Engineer: The target is a tyrosine specific protein phosphatases domain-containing protein from Micrococcaceae.

Target sequence: MDDRPGPPAGWDGALNARRLAGDVWRMGRSERLTPAGWRAAAAAGVRTVVDLRNGDERRRRPEDPVDEPAARAGITVLHRPTEDPAHPEFSLVGTPYLNHPRAYPDYLRLFPGPVGAAVRAVAAAEGAVVVHCSAGRDRTGLLALLLLRLAGASPERILAEDEAAVRGINAWHRVAPVPHPVERHHPPERLEAVLADRRAALAPLARGLDAAAWLRAAGLGAGELTALRERLSRPGGP

Starting minibinder sequence: MTDEEARELNRRSKRTIKEALEEAFANEELDSEDLQKRIIEEIESYAKALRESGRPVPKEMREFFADLYREMR

The two are predicted to dock like this:
């Protein structure tokens, strides 16, 4: 297991994209990929994309690159939303920190079925797999936490993974063609405060989450856990 | 709390969140972390009032939070 997050993927248009571990990649919403970006992902071995978003988020925006379905013809896209916004607790008790690791314990408590199904899709994926949400930070970050804990990554590696995702989306906010409604680019001093606050919330999970036990309780079998560990330990490609 | 008081709480909570969002759009210097904190504090305050009254979250508010949630992604 590498002890530092991977570099940006270099897939044209990609939002917050990089290798997580082995042949698992992460990124923000896939609508940002250009046709050349899709071809670069395929050239890196990607054959499966696991979209963690709710259905109503899965739409192209006017400012997104032109869609060319042929550029991704060899890639299977699986829809595995990790949450249910209609759940009574989701808006009021479990998710006041929607875009923050403080929400992760609530996701693990409220959505073991959906989260487990997303992880199962990674276990069974053909070829290299990309997991993504909107920003590539939080719903993707929850899966990253589970996968890295399962793979035996140090708490420090897990905290660095979150930091890289935060810096990646923050860099996007500086250049995004349309400003995000509630989140803006943070200058360095402000970003360090954001990172410190996130680290405080994530560190207990990074140290103590028994991902194997949680995944078994969510319904994954021993063979699926083995497949995940093997996938996560594969040597990185180009 | 009475039904009328609950309806007024719903209206006030929605108004508070909408005003915070409008302020953020009008002022490019508004700190996005401060905006998120204000929204979280209002949701927590709303949730506390409902729990203390024993009331379920009404459909109108679930729809409002779902729309807000989509906007924050």

Analyst: All the structures and binding outcomes here are computed predictions, not measurements.

Engineer: What does E33→P, in the binder's second helix, do?

Analyst: Predicted affinity stays about the same, so the starting design remains the running best. The glutamate only grazes the target's H186, R190 and V194, and proline keeps a faint contact with V194. The binder shifts: its D31 gives up a salt bridge to target R190 for contacts with V182, E183 and the R184 backbone, while binder S32 and L35 lose some packing. Those changes may roughly cancel, and proline is often tolerated this near the start of a helix.

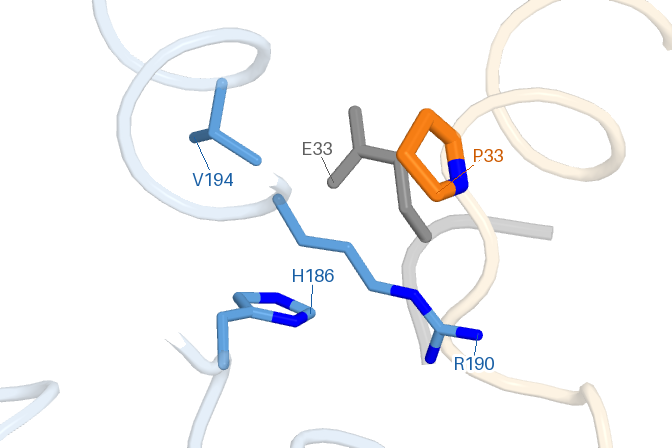
E33→P, with the old side chain in gray, the new one in orange, and target residues H186, R190 and V194 in blue. These views use one predicted model apiece and draw its polar contacts as dashes; the text goes by what most predictions agree on, which may be fewer bonds.

Engineer: What about I40→L, further along that helix?

Analyst: This mutant performs about as well in silico, and the mutation is not kept. Isoleucine rests against P96 in a target loop, whereas leucine also reaches the neighbouring T95 and Y97. Binder L30 meets target R184 as well. The two side chains have the same size and similar hydrophobicity, which may be why the wider contact makes little difference.

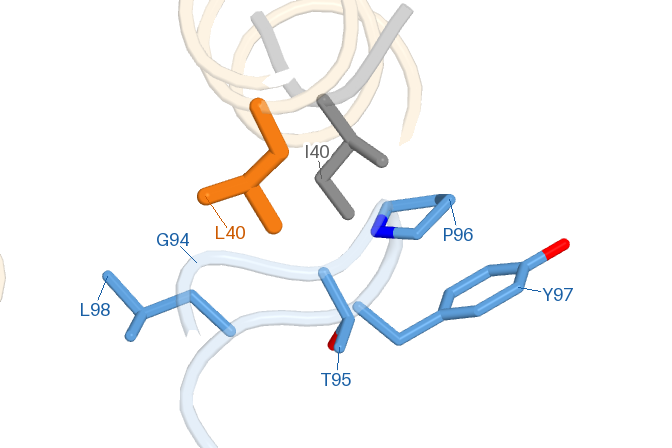
I40→L beside the target stretch from G94 to L98.

Engineer: How does E71→L in the third helix fare?

Analyst: Predicted affinity rises sharply, and this mutant becomes the running best. Glutamate hardly reaches the target's H180 and P181, but leucine settles against P181 and V182. Binder F25 and L30 also close in on V182, and L30 touches target R184. Elsewhere, binder R70 no longer sits near the like charge of target R59. Proline and valine offer a carboxylate little, so the likely explanation is that leucine completes a hydrophobic cluster around this target loop.

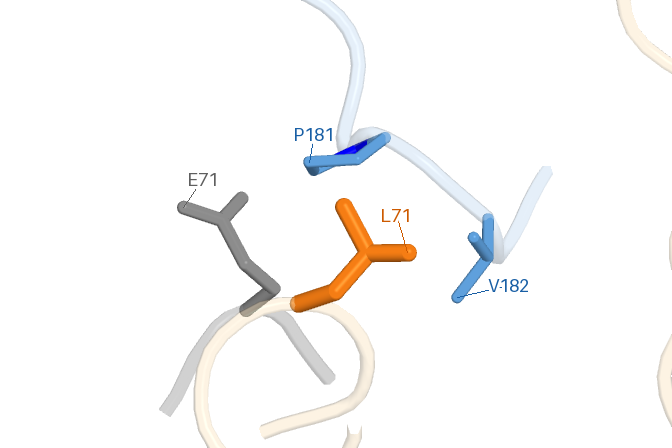
E71→L with target residues P181 and V182.

Engineer: With L71 in place, what happens with I40→A?

Analyst: It is a better predicted binder, so the running best now carries E71→L/I40→A. In this background isoleucine touches the target's P96 and Y97, and alanine keeps both contacts with only a methyl group. Binder I43 gains contact with target L92, and binder R62 with target P88, although binder E33 loses a salt bridge to target R190. A smaller side chain may let the second helix sit more snugly against the target.

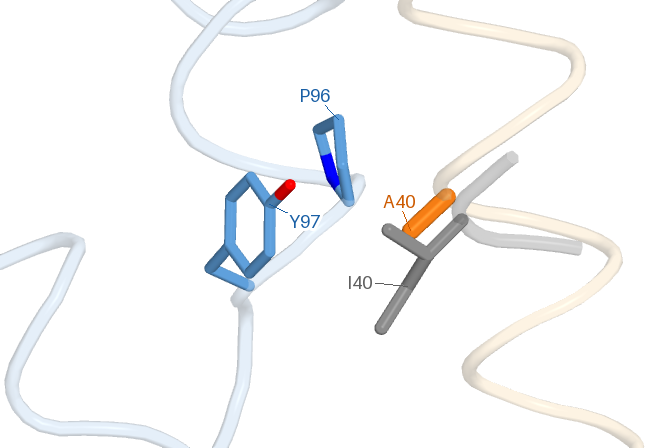
I40→A with target residues P96 and Y97.

Engineer: And R73→D, at the binder's C-terminus?

Analyst: That is predicted to diminish binding greatly, so R73 stays. The arginine forms a salt bridge with target E83, hydrogen-bonds to N99, Y107 and the L98 backbone, and lies against L98 and R139. With aspartate, the binder cannot be placed reliably, so there are no new contacts to describe. The target's positive R139 might seem to invite an acid, but aspartate is probably too short to replace that network and could be repelled by E83.

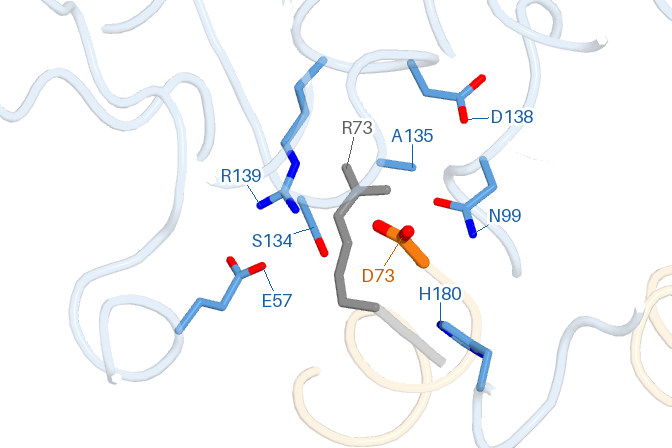
R73→D among target residues including N99, S134, D138, R139 and H180.

Engineer: What does A40→Y give?

Analyst: A far poorer predicted binder, and the running best keeps alanine. Tyrosine touches the same target residues, P96 and Y97, but packing is lost elsewhere: binder F25, I43 and R62 part from target V182, L92 and P88, respectively. A new hydrogen bond from the binder's R73 backbone to target S134 does not make up the difference. Such widespread losses suggest that the ring props the binder away from the surface.

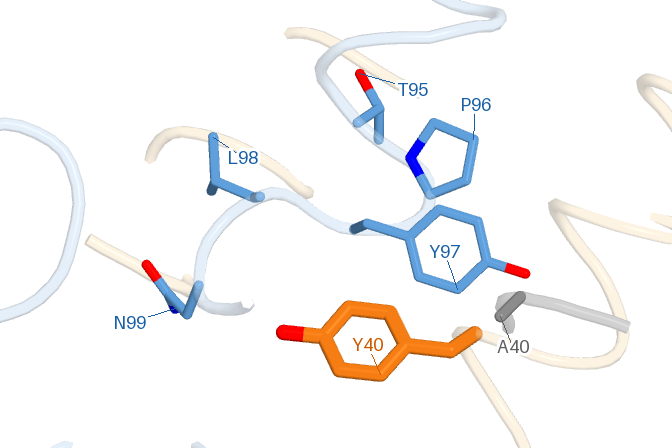
A40→Y alongside the target stretch from T95 to N99.

Engineer: And A40→L at the same position?

Analyst: It underperforms in silico by a wide margin and is dropped. Where alanine fits against target P96 and Y97, leucine only brushes P96. Binder E44 loses its packing with target Y97 and its salt bridge to R102, and binder Y46 leaves target L92, though the backbone bond to target S134 appears again. Leucine is about level with isoleucine in the starting design, but here the comparison is with alanine. Taken together, the variants suggest that position 40 accommodates a small side chain best.

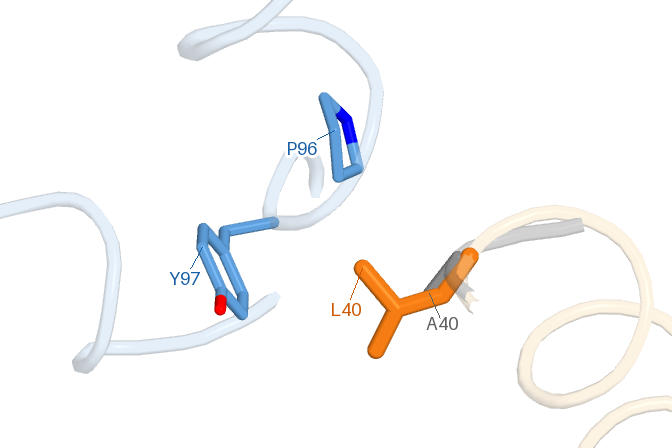
A40→L next to target residues P96 and Y97.

Engineer: One helical turn along, what is the effect of E44→V?

Analyst: Predicted binding is essentially unchanged, and E44 is retained. Glutamate lies against target Y97, hydrogen-bonds to it and makes a salt bridge with R102. Valine replaces these with nonpolar contacts to P96 and Y97. Either the packing compensates, or the polar interactions contribute little once the cost of shedding water is paid.

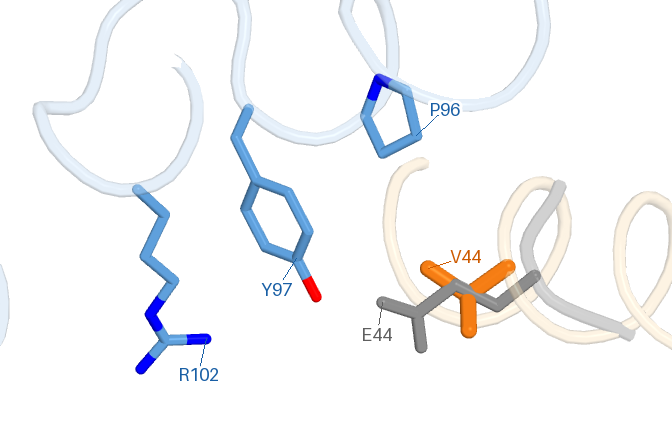
E44→V with target residues P96, Y97 and R102.

Engineer: How about R62→V in the third helix?

Analyst: This mutation is predicted to boost binding and joins the running best. Arginine touches target P88, while valine contacts both A86 and P88. Nearby, binder V57 now reaches P88 too, and binder A66 meets target P85. That patch of alanine and prolines has no charged side chain to pair with arginine, so a compact hydrophobic residue plausibly suits it better.

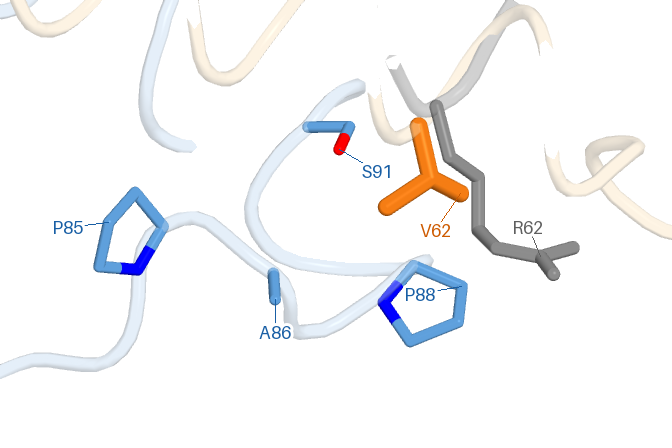
R62→V near target residues P85, A86, P88 and S91.

Engineer: Back in the second helix, what comes of A47→L?

Analyst: Predicted affinity falls steeply, so A47 stays. Alanine sits against target L92, whereas leucine contacts S91 instead. Other binder residues on the helix lose contacts too: I43 with target L92, A40 with Y97, and E33 with H186. Binder R70 and M72 gain some contact, but R70 also approaches the like charge of target R59. There seems to be too little room for leucine, so the helix probably has to give way.

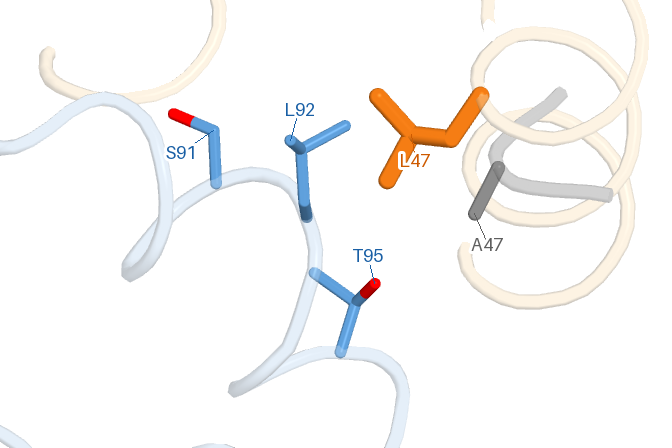
A47→L with target residues S91, L92 and T95.

Engineer: What does the charge reversal E33→R do?

Analyst: The mutant is a comparable predicted binder, and the running best stands. Glutamate here touches target H186 and V194, and arginine keeps only V194. Small gains elsewhere, such as binder L68 against target T95, come with losses, such as the hydrogen bond from binder Q36 to the target's V182 backbone. Along with the proline result, this suggests that little depends on the side chain at position 33.

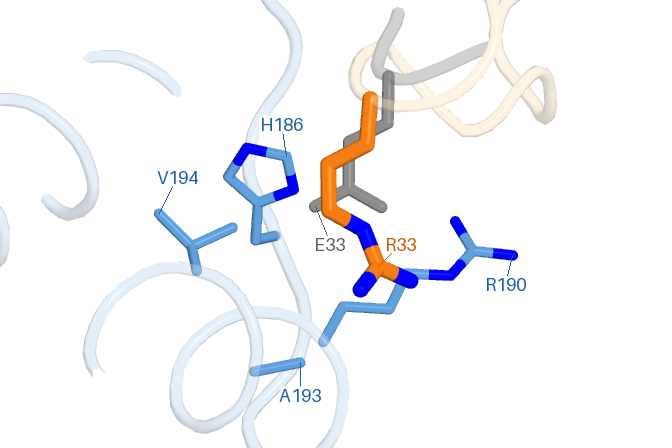
E33→R beside target residues H186, R190, A193 and V194.

Engineer: And I43→S, in the middle of that helix?

Analyst: It is expected to be a weaker binder and is not carried forward. Isoleucine spans the target's L92 and P96, but serine reaches only P96. Binder A40 loses contact with target Y97, and binder Y69 trades its hydrogen bond to target N54 for one to T95. Unlike positions 40 and 47 on either side, this one appears to need hydrophobic bulk, which a small polar residue cannot supply.

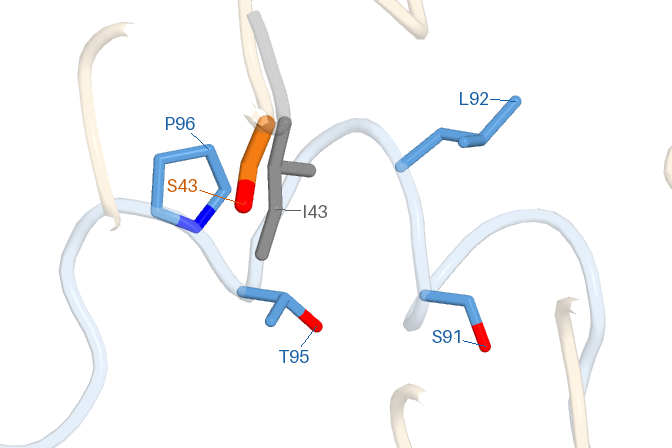
I43→S among target residues S91, L92, T95 and P96.

Engineer: How does A66→R in the third helix compare?

Analyst: Predicted affinity holds about level, and alanine remains. Both side chains contact target P85, and the surrounding contacts do not change. Arginine can presumably lay the nonpolar part of its side chain against the proline and point its charge toward solvent.

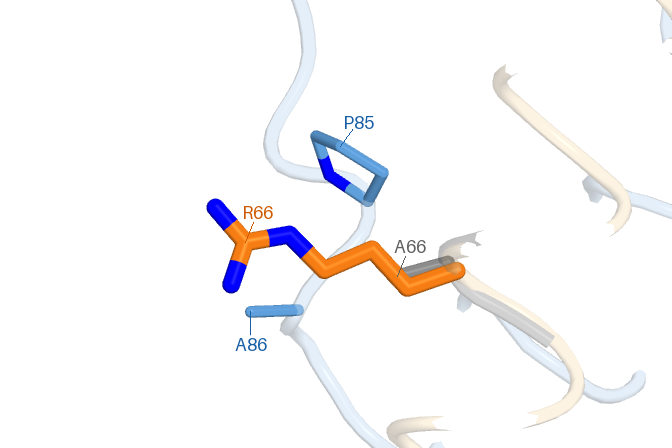
A66→R with target residues P85 and A86.

Engineer: What about Q36→N in the second helix?

Analyst: There is no appreciable change in silico, so Q36 stays. Glutamine hydrogen-bonds to the backbone of target V182, while the shorter asparagine has no consistent contact with the target. Binder S32 picks up a hydrogen bond to the V182 backbone, and binder E33 loses touch with target H186. The serine may be standing in for the glutamine.

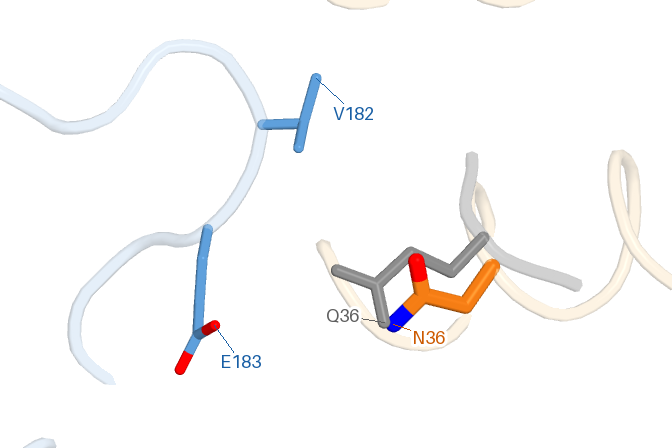
Q36→N near target residues V182 and E183.

Engineer: What happens with M72→Y in the third helix?

Analyst: The mutant is expected to be a much weaker binder, so methionine is kept. Both residues touch target V182, but the hydrogen bond from the binder's backbone here switches from target H180 to N99. Binder S32 loses its contacts with target E183 and the R184 backbone. Binder D31 takes these over and bonds to target H186, while losing its salt bridge to R190. The rigid ring may fit this loop less well than flexible methionine, though the exchanged contacts alone do not explain so large a drop.

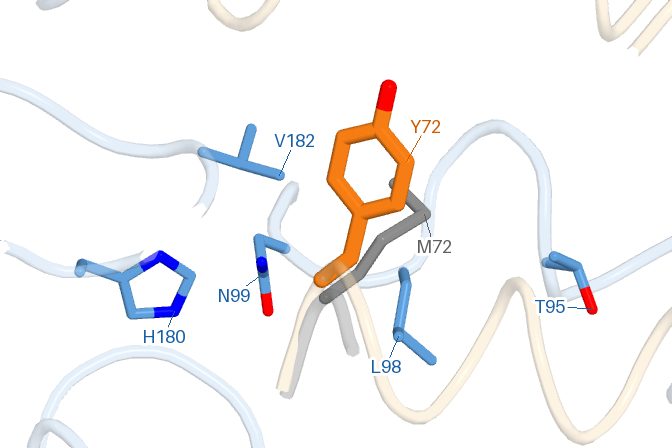
M72→Y among target residues T95, L98, N99, H180 and V182.

Engineer: Which design is the best overall?

Analyst: The one carrying I40→A/R62→V/E71→L. It is a far better predicted binder than the starting design, and its interface is modelled with confidence.

Its sequence: MTDEEARELNRRSKRTIKEALEEAFANEELDSEDLQKRIAEEIESYAKALRESGRPVPKEMVEFFADLYRLMR

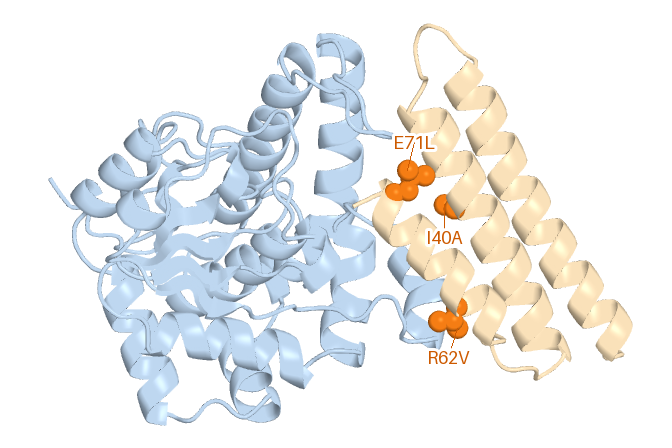
The whole final complex, with the target in pale blue, the binder in pale orange, and the side chains that differ from the start as orange spheres.

Engineer: So what does this target want from a binder?

Analyst: The predictions favor hydrophobic side chains sized to their sites. Leucine at binder position 71 suits the target's P181 and V182, with binder F25, L30, L35 and M72 also gathered around V182. Valine at 62 suits target A86 and P88. Along the target's L92, P96 and Y97, the favored pattern for the second helix is alanine at 40, a larger hydrophobic residue such as isoleucine at 43, and alanine at 47.

Among polar contacts, the predictions favor keeping binder R73, paired with target E83 and hydrogen-bonded to Y107. Binder Y69 bonds to target N54, E83 and R139, and binder D31 and R70 form salt bridges with target R190 and D56, respectively, although no mutant tests those positions. Binder positions 33, 36, 44 and 66 tolerate the substitutions tried without a predicted gain.

The changes to avoid, by these predictions, are bulk at 40 or 47, a small polar residue at 43, tyrosine at 72 and aspartate at 73.